# Swapping side chains on a nanobody against MopA

The target is the bacterial molybdenum-pterin-binding protein MopA.

Target sequence: MSQPPVLRLRIVFPGHGMVGPGKAELLRRISETGSIAAAGRAMGMSYKRAWQLVDTMNAMFGEPVVISTRGGTKGGGAEVTDTGRAVLDAYAGAVAAAEKASAAEVARMADLLGDMSGGK

Starting nanobody, numbered sequentially along the chain: QVQLVESGGGLVQPGGRLRLSCAASGFTSSGGVMQWYRQSPGTERELVAAILLKFGLFDYGDSVKGRFTISRDNAKTTVYLEMNSLKPEDTATYYCSAMTKDGDYWGRGTQVTVSS

A model of the two together, with the target as the first chain:
């Protein structure tokens, strides 16, 4: 098992909720696909859970992060709002900053991982 | 206690249109997601459309996006599926479904057949 370490960041806003990898990934995939269903499938997430996460995020911020539009040949559906984009961008920036700042300590923990009797 | 009854199915030619209705009884308007699924013999159920009754947020399956429109009445007791530009591959039994915090509910289905 020599895959690189993965940093999973949860940002808790007391009294409001939290943003973590699942909500961020769902927003990103909705932005890419225009569909809650497609986004959930891509993540192996049940459709019921995908709707619950969107509903939670829409309640969490002062404006909705996902809305729907109607369209004929344009194929209306789900869209990530400017607020949702701002949340996604801020979360990605926070993860990138944390990855950079923590790299040495994560490497130190990786050196301590158990393997074939480890350190020579 | 929650009952869902579909109507509006039938036989239609390619390129035609139909409007399906799902009448709900014993249903409260808060917190539920109403859905249309379809199934052809030998296939798995496929999501067609969904709408969150509380806010009117909706979503479509890829194969019907741009051709079908989900909506609800003002009282939120009936959900509609407007089906335009129908194709033979839209032939299926269409089911109304409700996802709620207390459980999932299904109607008996209505048949849509698209054929010359």
């Amino acid at each position: 098992m020599s895959q690189p370490p993965v940093l999973r960041l949860r940002i808790v806003f007391p009294g409001h909720g939290m943003v973590g990898p699942g909500k961020a990934e769902l927003l990103r995939r909705i932005s890419e696909t225009g569909s809650i269903a497609a986004a959930g499938r891509a993540m192996g997430m049940s459709y019921k859970r995908a709707w619950q996460l969107v509903d939670t995020m829409n309640a969490m911020f002062g404006e909705p992060v996902v809305i729907s539009t109607r369209g004929g040949t344009k194929g209306g559906g789900a869209e990530v709002t400017d607020t949702g984009r701002a949340v996604l961008d801020a979360y990605a920036g926070a993860v990138a900053a944390a990855e950079k700042a923590s790299a040495a300590e994560v490497a130190r923990m990786a050196d301590l991982l158990g393997d074939m009797s480890g350190g020579k | 206690q929650v009952q869902l009854v579909e109507s509006g199915g039938g036989l239609v030619q390619p390129g035609g249109r139909l409007r399906l209705s799902c009448a709900a009884s014993g249903f409260t308007s808060s917190g539920g997601v109403m859905q249309w699924y379809r199934q052809s013999p030998g296939t798995e159920r496929e999501l067609v459309a969904a709408i969150l009754l509380k806010f009117g947020l909706f979503d479509y399956g890829d194969s019907v996006k741009g051709r079908f429109t989900i909506s609800r009445d003002n009282a939120k007791t009936t959900v509609y599926l407007e089906m335009n530009s129908l194709k033979p591959e839209d032939t299926a039994t269409y089911y109304c479904s409700a996802m709620t915090k207390d459980g999932d509910y299904w109607g008996r289905g209505t048949q849509v057949t698209v054929s010359s």

All structures and outcomes here come from a prediction model rather than from measurements, and real binding may differ.

1. The first mutant changed the nanobody's valine 33 to isoleucine and aspartate 59 to asparagine. Val33, in CDR1, had rested against MopA's Trp51. Asp59, in CDR2, had hydrogen-bonded to MopA's Ser35, Tyr47 and the backbone of Ile36 and Ala37. Grafting these swaps onto the starting template greatly loosened its predicted grip, leaving no reliable pose. Ile36 and Ala37 begin a helix, where exposed backbone NH groups welcome a negative charge, so neutral asparagine may have been a poor substitute.

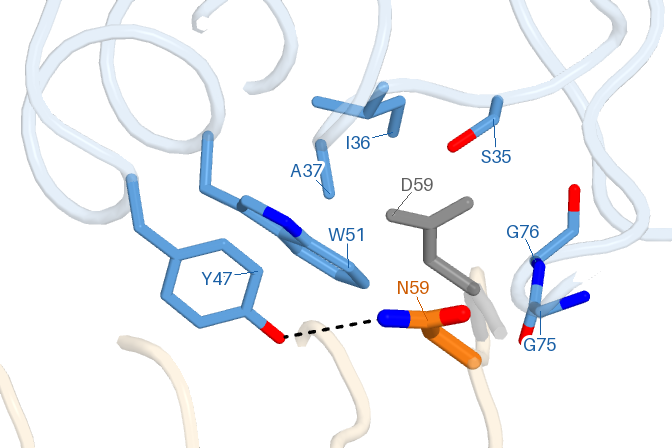
Aspartate 59 to asparagine near MopA's Ser35, Ile36, Ala37 and Tyr47, with the old side chain gray, the new one orange and target residues blue. The close-ups each come from a single predicted structure, whose polar contacts are dashed; a bond that most other predictions lack is treated as absent in the text.

2. Next came lysine 54 to arginine and phenylalanine 55 to tryptophan, both in CDR2, where the old residues only grazed MopA's Asp55. The result was a large improvement in predicted binding, and this mutant became the template. Arg54 formed a salt bridge with MopA's Asp55, while Trp55 hydrogen-bonded to that aspartate and lay against the target's Asn58, Ala59 and Pro64. Both new side chains can donate hydrogen bonds to a carboxylate, and either or both may explain the gain.

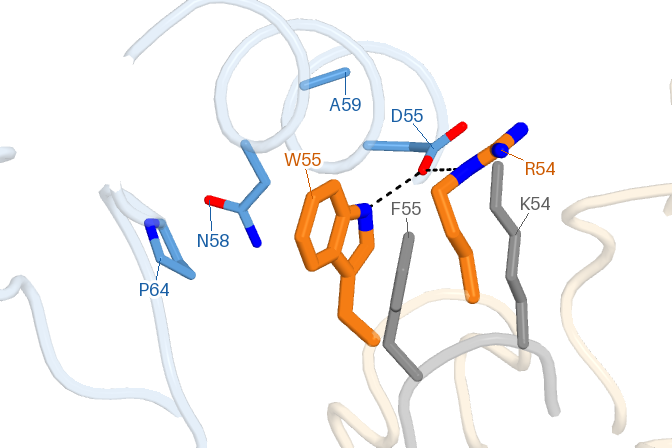
Lysine 54 to arginine and phenylalanine 55 to tryptophan, with MopA's Asp55, Asn58, Ala59 and Pro64.

3. This mutant took leucine 52 to arginine and aspartate 59 to threonine. Leu52, in CDR2, had packed against MopA's Trp51 and Asp55, while Asp59 held the helix tip at Ser35 to Ala37. Of template and mutant, the template was by far the better predicted binder. The mutant had no dependable pose, perhaps because it both crowded a positive charge against the target's tryptophan and withdrew a negative one from the helix tip.

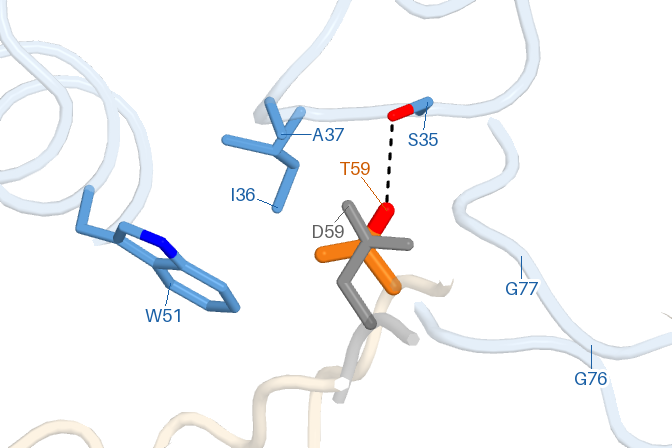
Aspartate 59 to threonine, with MopA's Ser35, Ile36, Ala37 and Trp51.

4. Two CDR2 neighbors changed, leucine 57 to isoleucine and phenylalanine 58 to alanine. Leu57 had touched MopA's Ile36, Trp51 and the Val66 to Ser68 strand, and Phe58 had leaned on Ser68 and bonded to it through the backbone. The model said the pair weakened the interface. Ile57 kept only Val66 and Ile67, and Ala58 made glancing contacts, although the nanobody's Gly56 picked up a backbone bond to Ser68. Thinner packing along the strand was a plausible cause.

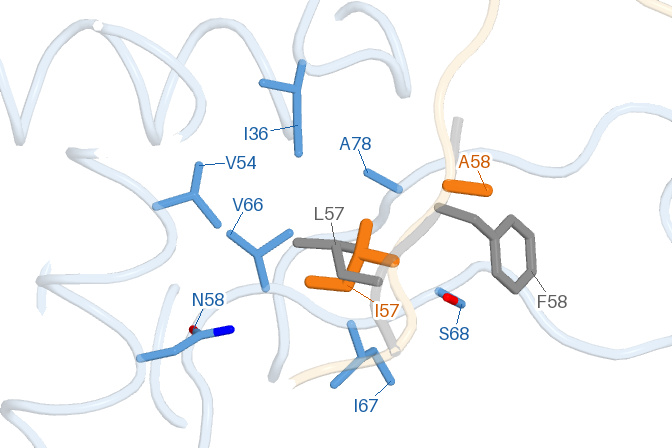
Leucine 57 to isoleucine and phenylalanine 58 to alanine, with MopA's Ile36, Val66, Ile67 and Ser68.

5. In CDR3, the swaps were threonine 100 to aspartate and lysine 101 to tyrosine. Thr100 had made a backbone hydrogen bond to MopA's Lys48, and Lys101 had no lasting contact. Adding these to the template improved its predicted grip, and both were carried forward. Asp100 kept the backbone bond, while Tyr101 settled against MopA's Trp51 and Gln52 and hydrogen-bonded to its Asp55. The ring and hydroxyl offered one explanation, and a negative charge near Lys48 another.

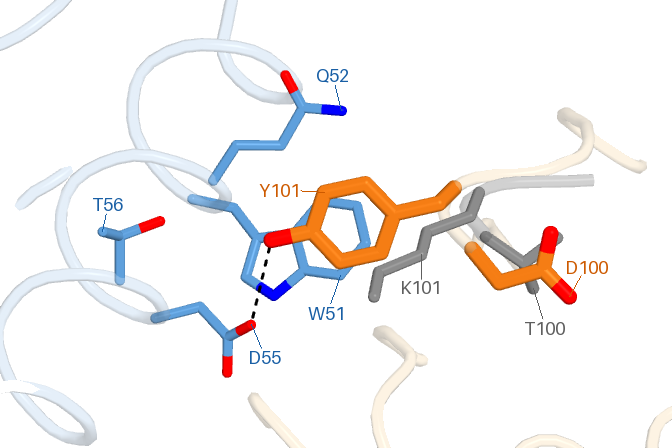
Threonine 100 to aspartate and lysine 101 to tyrosine, with MopA's Trp51, Gln52 and Asp55.

6. Then came threonine 28 to aspartate in CDR1 and glycine 103 to aspartate in CDR3. Thr28 had no regular contact with MopA, and Gly103 just brushed its Lys48. Introducing the pair brought a decline in predicted binding. Neither aspartate found a new partner, and the nanobody's Phe58 and Tyr60 lost contact with the target's Gly72. The local contacts did little to explain this, though the loop may have needed glycine's flexibility.

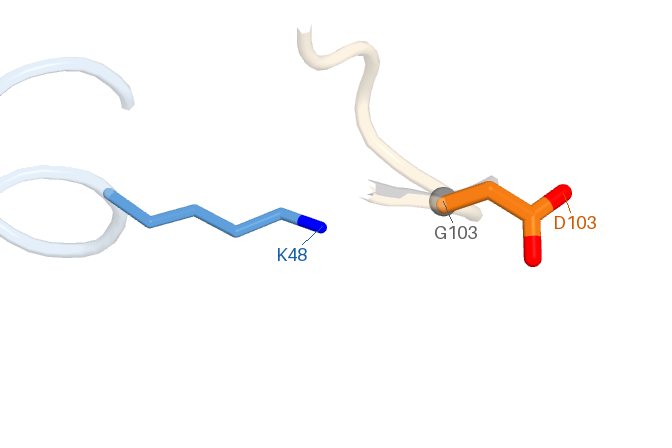
Glycine 103 to aspartate, with MopA's Lys48.

7. This mutant combined alanine 50 to serine with glycine 103 to serine. Ala50, in CDR2, had sat against MopA's Tyr47, and Gly103 at the fringe of its Lys48. Between the two designs, the model strongly preferred the template. Ser50 gained a hydrogen bond to Tyr47, but the nanobody's Asp59 lost its own bond to that tyrosine, and Ser103 added no contact. The new hydroxyl may simply have displaced a better partner, though the glycine swap could also have been responsible.

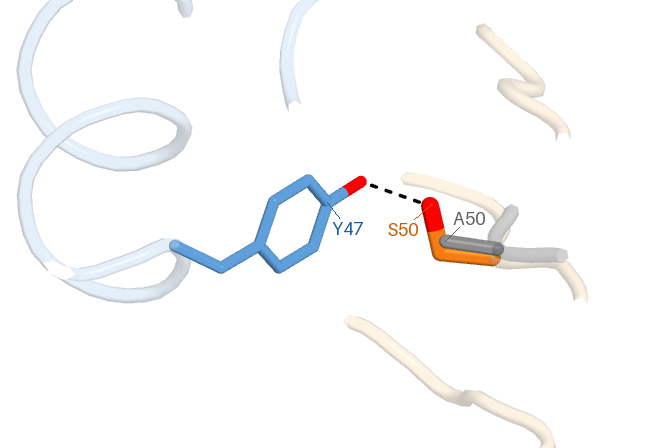
Alanine 50 to serine, with MopA's Tyr47.

8. Here methionine 99 to isoleucine accompanied glycine 103 to serine. Met99, in CDR3, had stretched across MopA's Tyr47, Lys48 and Trp51, while Gly103 hardly reached Lys48. According to the model, the interface became much weaker. Ile99 no longer touched Tyr47, Ser103 stayed marginal, and the nanobody's Tyr60 left the target's Gly75 and Gly76. A shorter, branched side chain may fit this surface less well than flexible methionine, but Ser103 was a suspect it shared with the previous mutant.

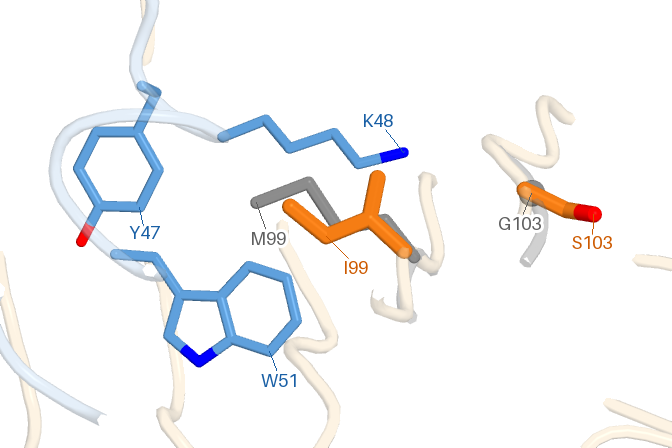
Methionine 99 to isoleucine and glycine 103 to serine, with MopA's Tyr47, Lys48 and Trp51.

9. The next pair was glycine 32 to tryptophan and aspartate 59 to asparagine. Gly32, in CDR1, had skimmed MopA's Trp51, and Asp59 had bonded to its helix tip and Tyr47. Grafting them onto the template sharply loosened its predicted hold, and no convincing pose emerged. The bulky tryptophan may have lacked room, but asparagine 59 had now met the same fate with different companions, which pointed toward the missing charge.

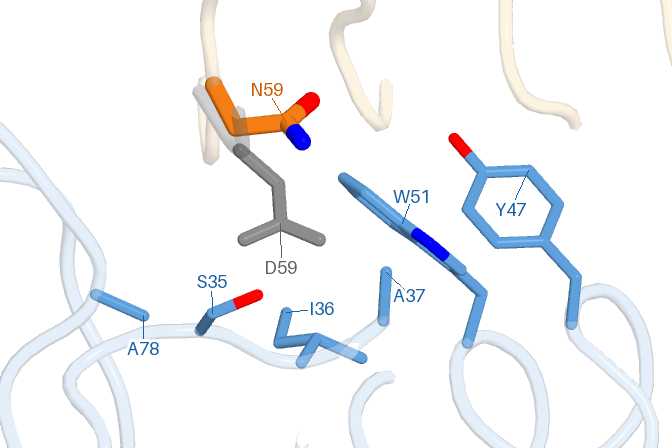
Aspartate 59 to asparagine, with MopA's Ser35, Ile36, Ala37 and Tyr47.

10. This mutant changed aspartate 59 to tryptophan and aspartate 100 to glutamine. Asp59 had engaged MopA's Ser35 to Ala37 and Tyr47, and Asp100 had bonded to its Lys48 through the backbone. What came out was a steep drop in predicted binding, with no trustworthy pose. Glutamine could in principle keep a backbone bond, whereas tryptophan cannot accept hydrogen bonds as a carboxylate does, so position 59 seemed the likelier cause.

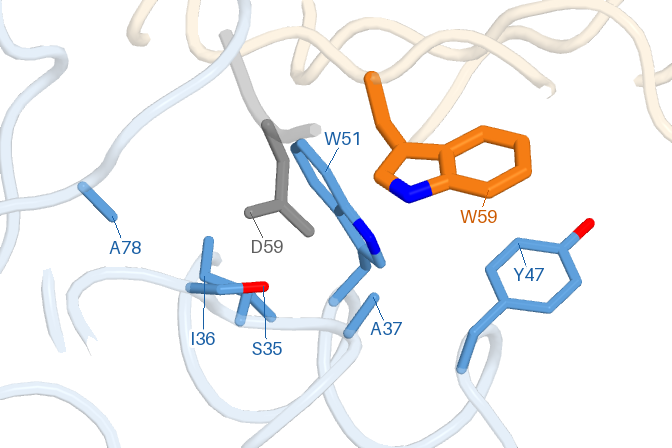
Aspartate 59 to tryptophan, with MopA's Ser35, Ile36, Ala37, Tyr47 and Trp51.

11. Leucine 52 to lysine was paired with phenylalanine 58 to tyrosine. Leu52 had rested on MopA's Trp51, while Phe58 had made its backbone bond to Ser68 and touched the target's Gly72 and Thr73. Of the two designs, the template was expected to bind much better. The model could not place the mutant with confidence. As with the earlier arginine, a positive charge at 52 may have suited this largely nonpolar patch poorly, though tyrosine's extra hydroxyl could not be ruled out.

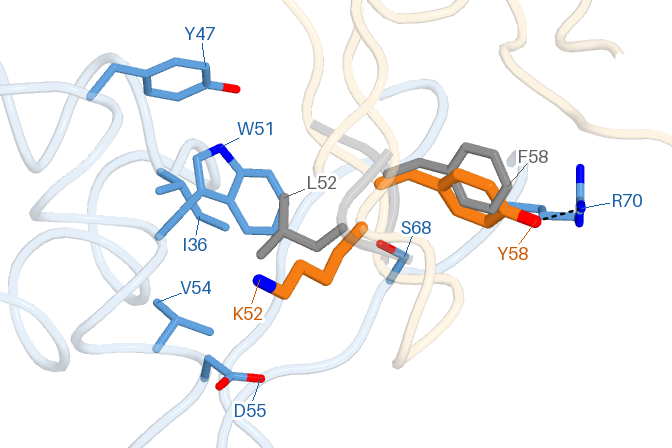
Leucine 52 to lysine and phenylalanine 58 to tyrosine, with MopA's Tyr47, Trp51, Asp55 and Ser68.

12. The swaps here were phenylalanine 58 to glutamine and aspartate 59 to serine. Between them, the old residues had linked MopA's Ser68, Gly72 and Thr73 to its helix tip and Tyr47. The model said the changes severely weakened the interface, and it offered no credible pose. Serine is shorter than aspartate and uncharged, so it probably could not sustain the same bonds, and losing the neighboring ring may have compounded the problem.

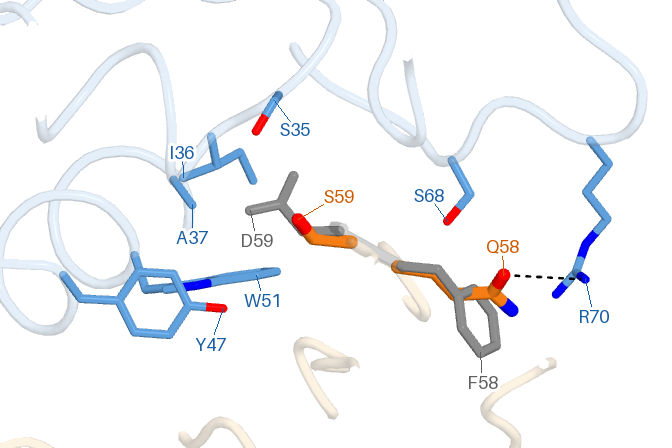
Phenylalanine 58 to glutamine and aspartate 59 to serine, with MopA's Ser35, Ile36, Ala37, Tyr47 and Ser68.

13. Next were tryptophan 55 to threonine and aspartate 59 to tryptophan. The nanobody's Trp55 had bonded to MopA's Asp55 and covered its Asn58, Ala59 and Pro64, while Asp59 capped the helix at Ile36. Putting both into the template left its predicted grip far looser and its pose uncertain. Threonine is probably too small to cover the same surface, so this mutant may have lost two anchors at once.

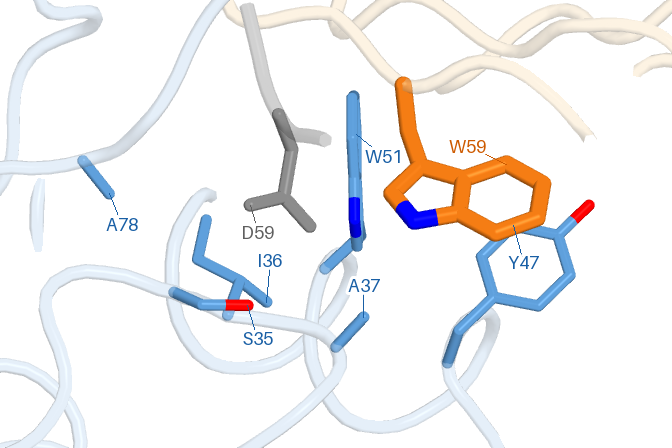
Aspartate 59 to tryptophan, with MopA's Ser35, Ile36, Ala37 and Tyr47.

14. This mutant took phenylalanine 58 to leucine and tyrosine 101 to lysine. Phe58 had contacted MopA's Ser68, Gly72 and Thr73, and Tyr101 its Trp51, Gln52 and Asp55. With these introduced, predicted binding fell. Leu58 preserved the backbone bond to Ser68 but not the loop contacts, and Lys101 found no steady partner. Each swap removed an aromatic ring from the interface, so either could have mattered.

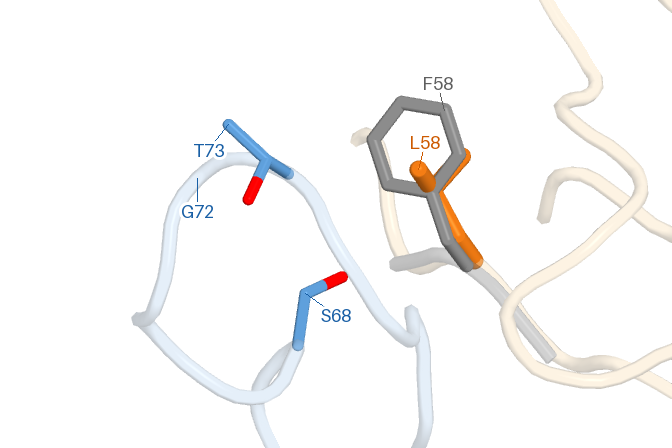
Phenylalanine 58 to leucine, with MopA's Ser68, Gly72 and Thr73.

15. Leucine 57 to isoleucine was then combined with tyrosine 101 to lysine. Leu57 had packed against MopA's Ile36, Val66 and Ile67, and Tyr101 against its Trp51 and Gln52, with a bond to Asp55. Neither design was the clearly better predicted binder, so the template stayed. Ile57 traded Ile36 for Trp51, Lys101 only grazed Gln52, and the nanobody's Ala50, Leu52 and Trp55 gained packing. Both swaps appeared tolerable, at least together, which cast suspicion on position 58 in mutants 4 and 14.

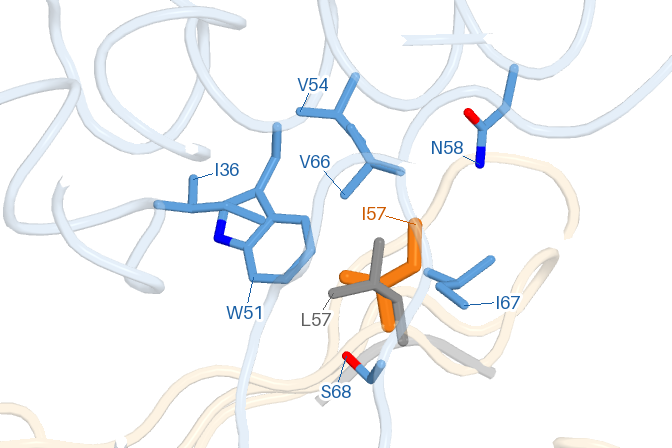
Leucine 57 to isoleucine, with MopA's Ile36, Trp51, Val66 and Ile67.

16. Then came arginine 54 to alanine and aspartate 59 to glycine. Arg54 had formed the salt bridge with MopA's Asp55, and Asp59 the bonds to its helix tip and Tyr47. The model said the interface was greatly weakened, with no well-defined pose. Neither replacement has a polar side chain, so charged interactions at two separate sites were presumably lost together.

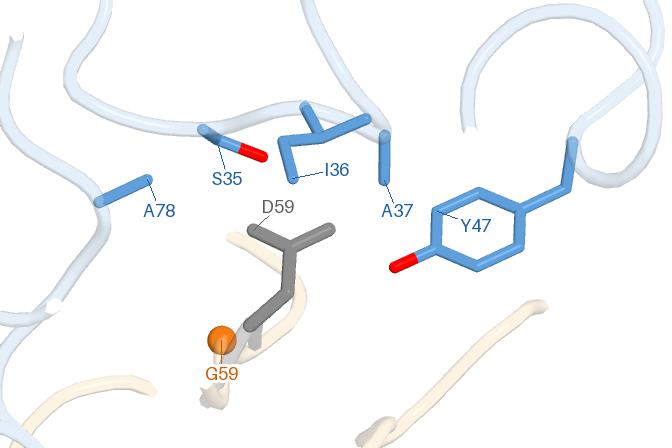
Aspartate 59 to glycine, with the mutant laid onto the template's pose beside MopA's Ser35, Ile36, Ala37 and Tyr47.

17. This mutant changed leucine 52 to phenylalanine and leucine 57 to isoleucine. Leu52 had touched only MopA's Trp51, and Leu57 its Ile36, Val66 and Ile67. Grafting the pair onto the template tightened its predicted grip, and both swaps were kept. Phe52 reached the target's Ile36, Tyr47, Trp51 and Val54, while Ile57 stayed on Val66 and Ile67, and the nanobody's Asp59 lost its bond to Ser35. The larger ring probably filled the hydrophobic patch better, though it was never tried without Ile57.

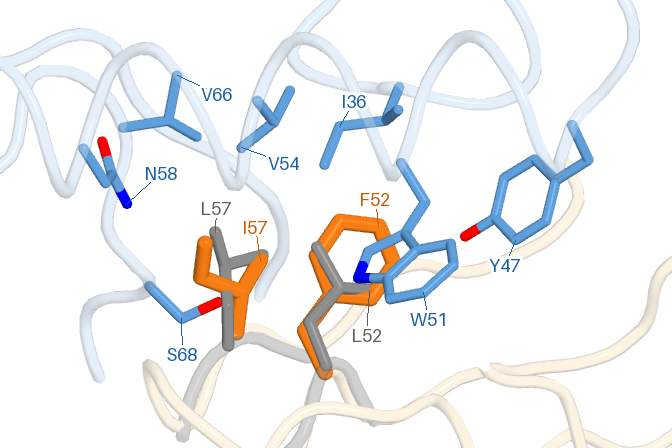
Leucine 52 to phenylalanine and leucine 57 to isoleucine, with MopA's Ile36, Tyr47, Trp51, Val54 and Val66.

Mutant 17 was the best design overall, with a confidently modelled interface and far better predicted binding than the start. It carried six swaps, giving Phe52, Arg54, Trp55, Ile57, Asp100 and Tyr101.

Final sequence: QVQLVESGGGLVQPGGRLRLSCAASGFTSSGGVMQWYRQSPGTERELVAAIFLRWGIFDYGDSVKGRFTISRDNAKTTVYLEMNSLKPEDTATYYCSAMDYDGDYWGRGTQVTVSS

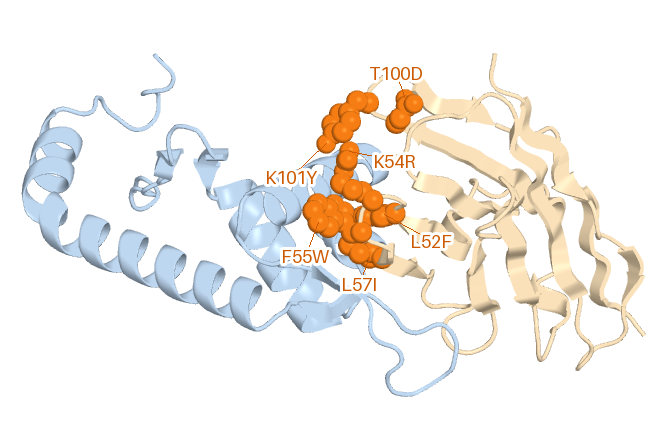
The final complex, with MopA pale blue, the nanobody pale orange and side chains that differ from the start as orange spheres.

For MopA, the predictions favor hydrophobic cover around its Tyr47 and Trp51, supplied by the nanobody's Val33, Leu47, Ala50, Phe52 and Met99. Along the target's Val66 to Ser68 strand, they favor leucine or isoleucine at binder position 57, followed by phenylalanine with a backbone bond to Ser68.

Around that core, they favor matched polar partners. The nanobody's Asp59 meets the helix tip at MopA's Ile36 and Ala37, and every mutant that replaced it lost its pose. The target's Asp55 takes a salt bridge from Arg54 and hydrogen bonds from Trp55 and the more dispensable Tyr101, while its Lys48 pairs with the nanobody's Asp104 and the backbone of Asp100.

The predictions argue against replacing the nanobody's Asp59, Phe58 or Gly103, putting a positive charge at 52, or using serine at 50 or isoleucine at 99. Because the swaps always came in pairs, these preferences are inferences, and the best supported is keeping aspartate at 59.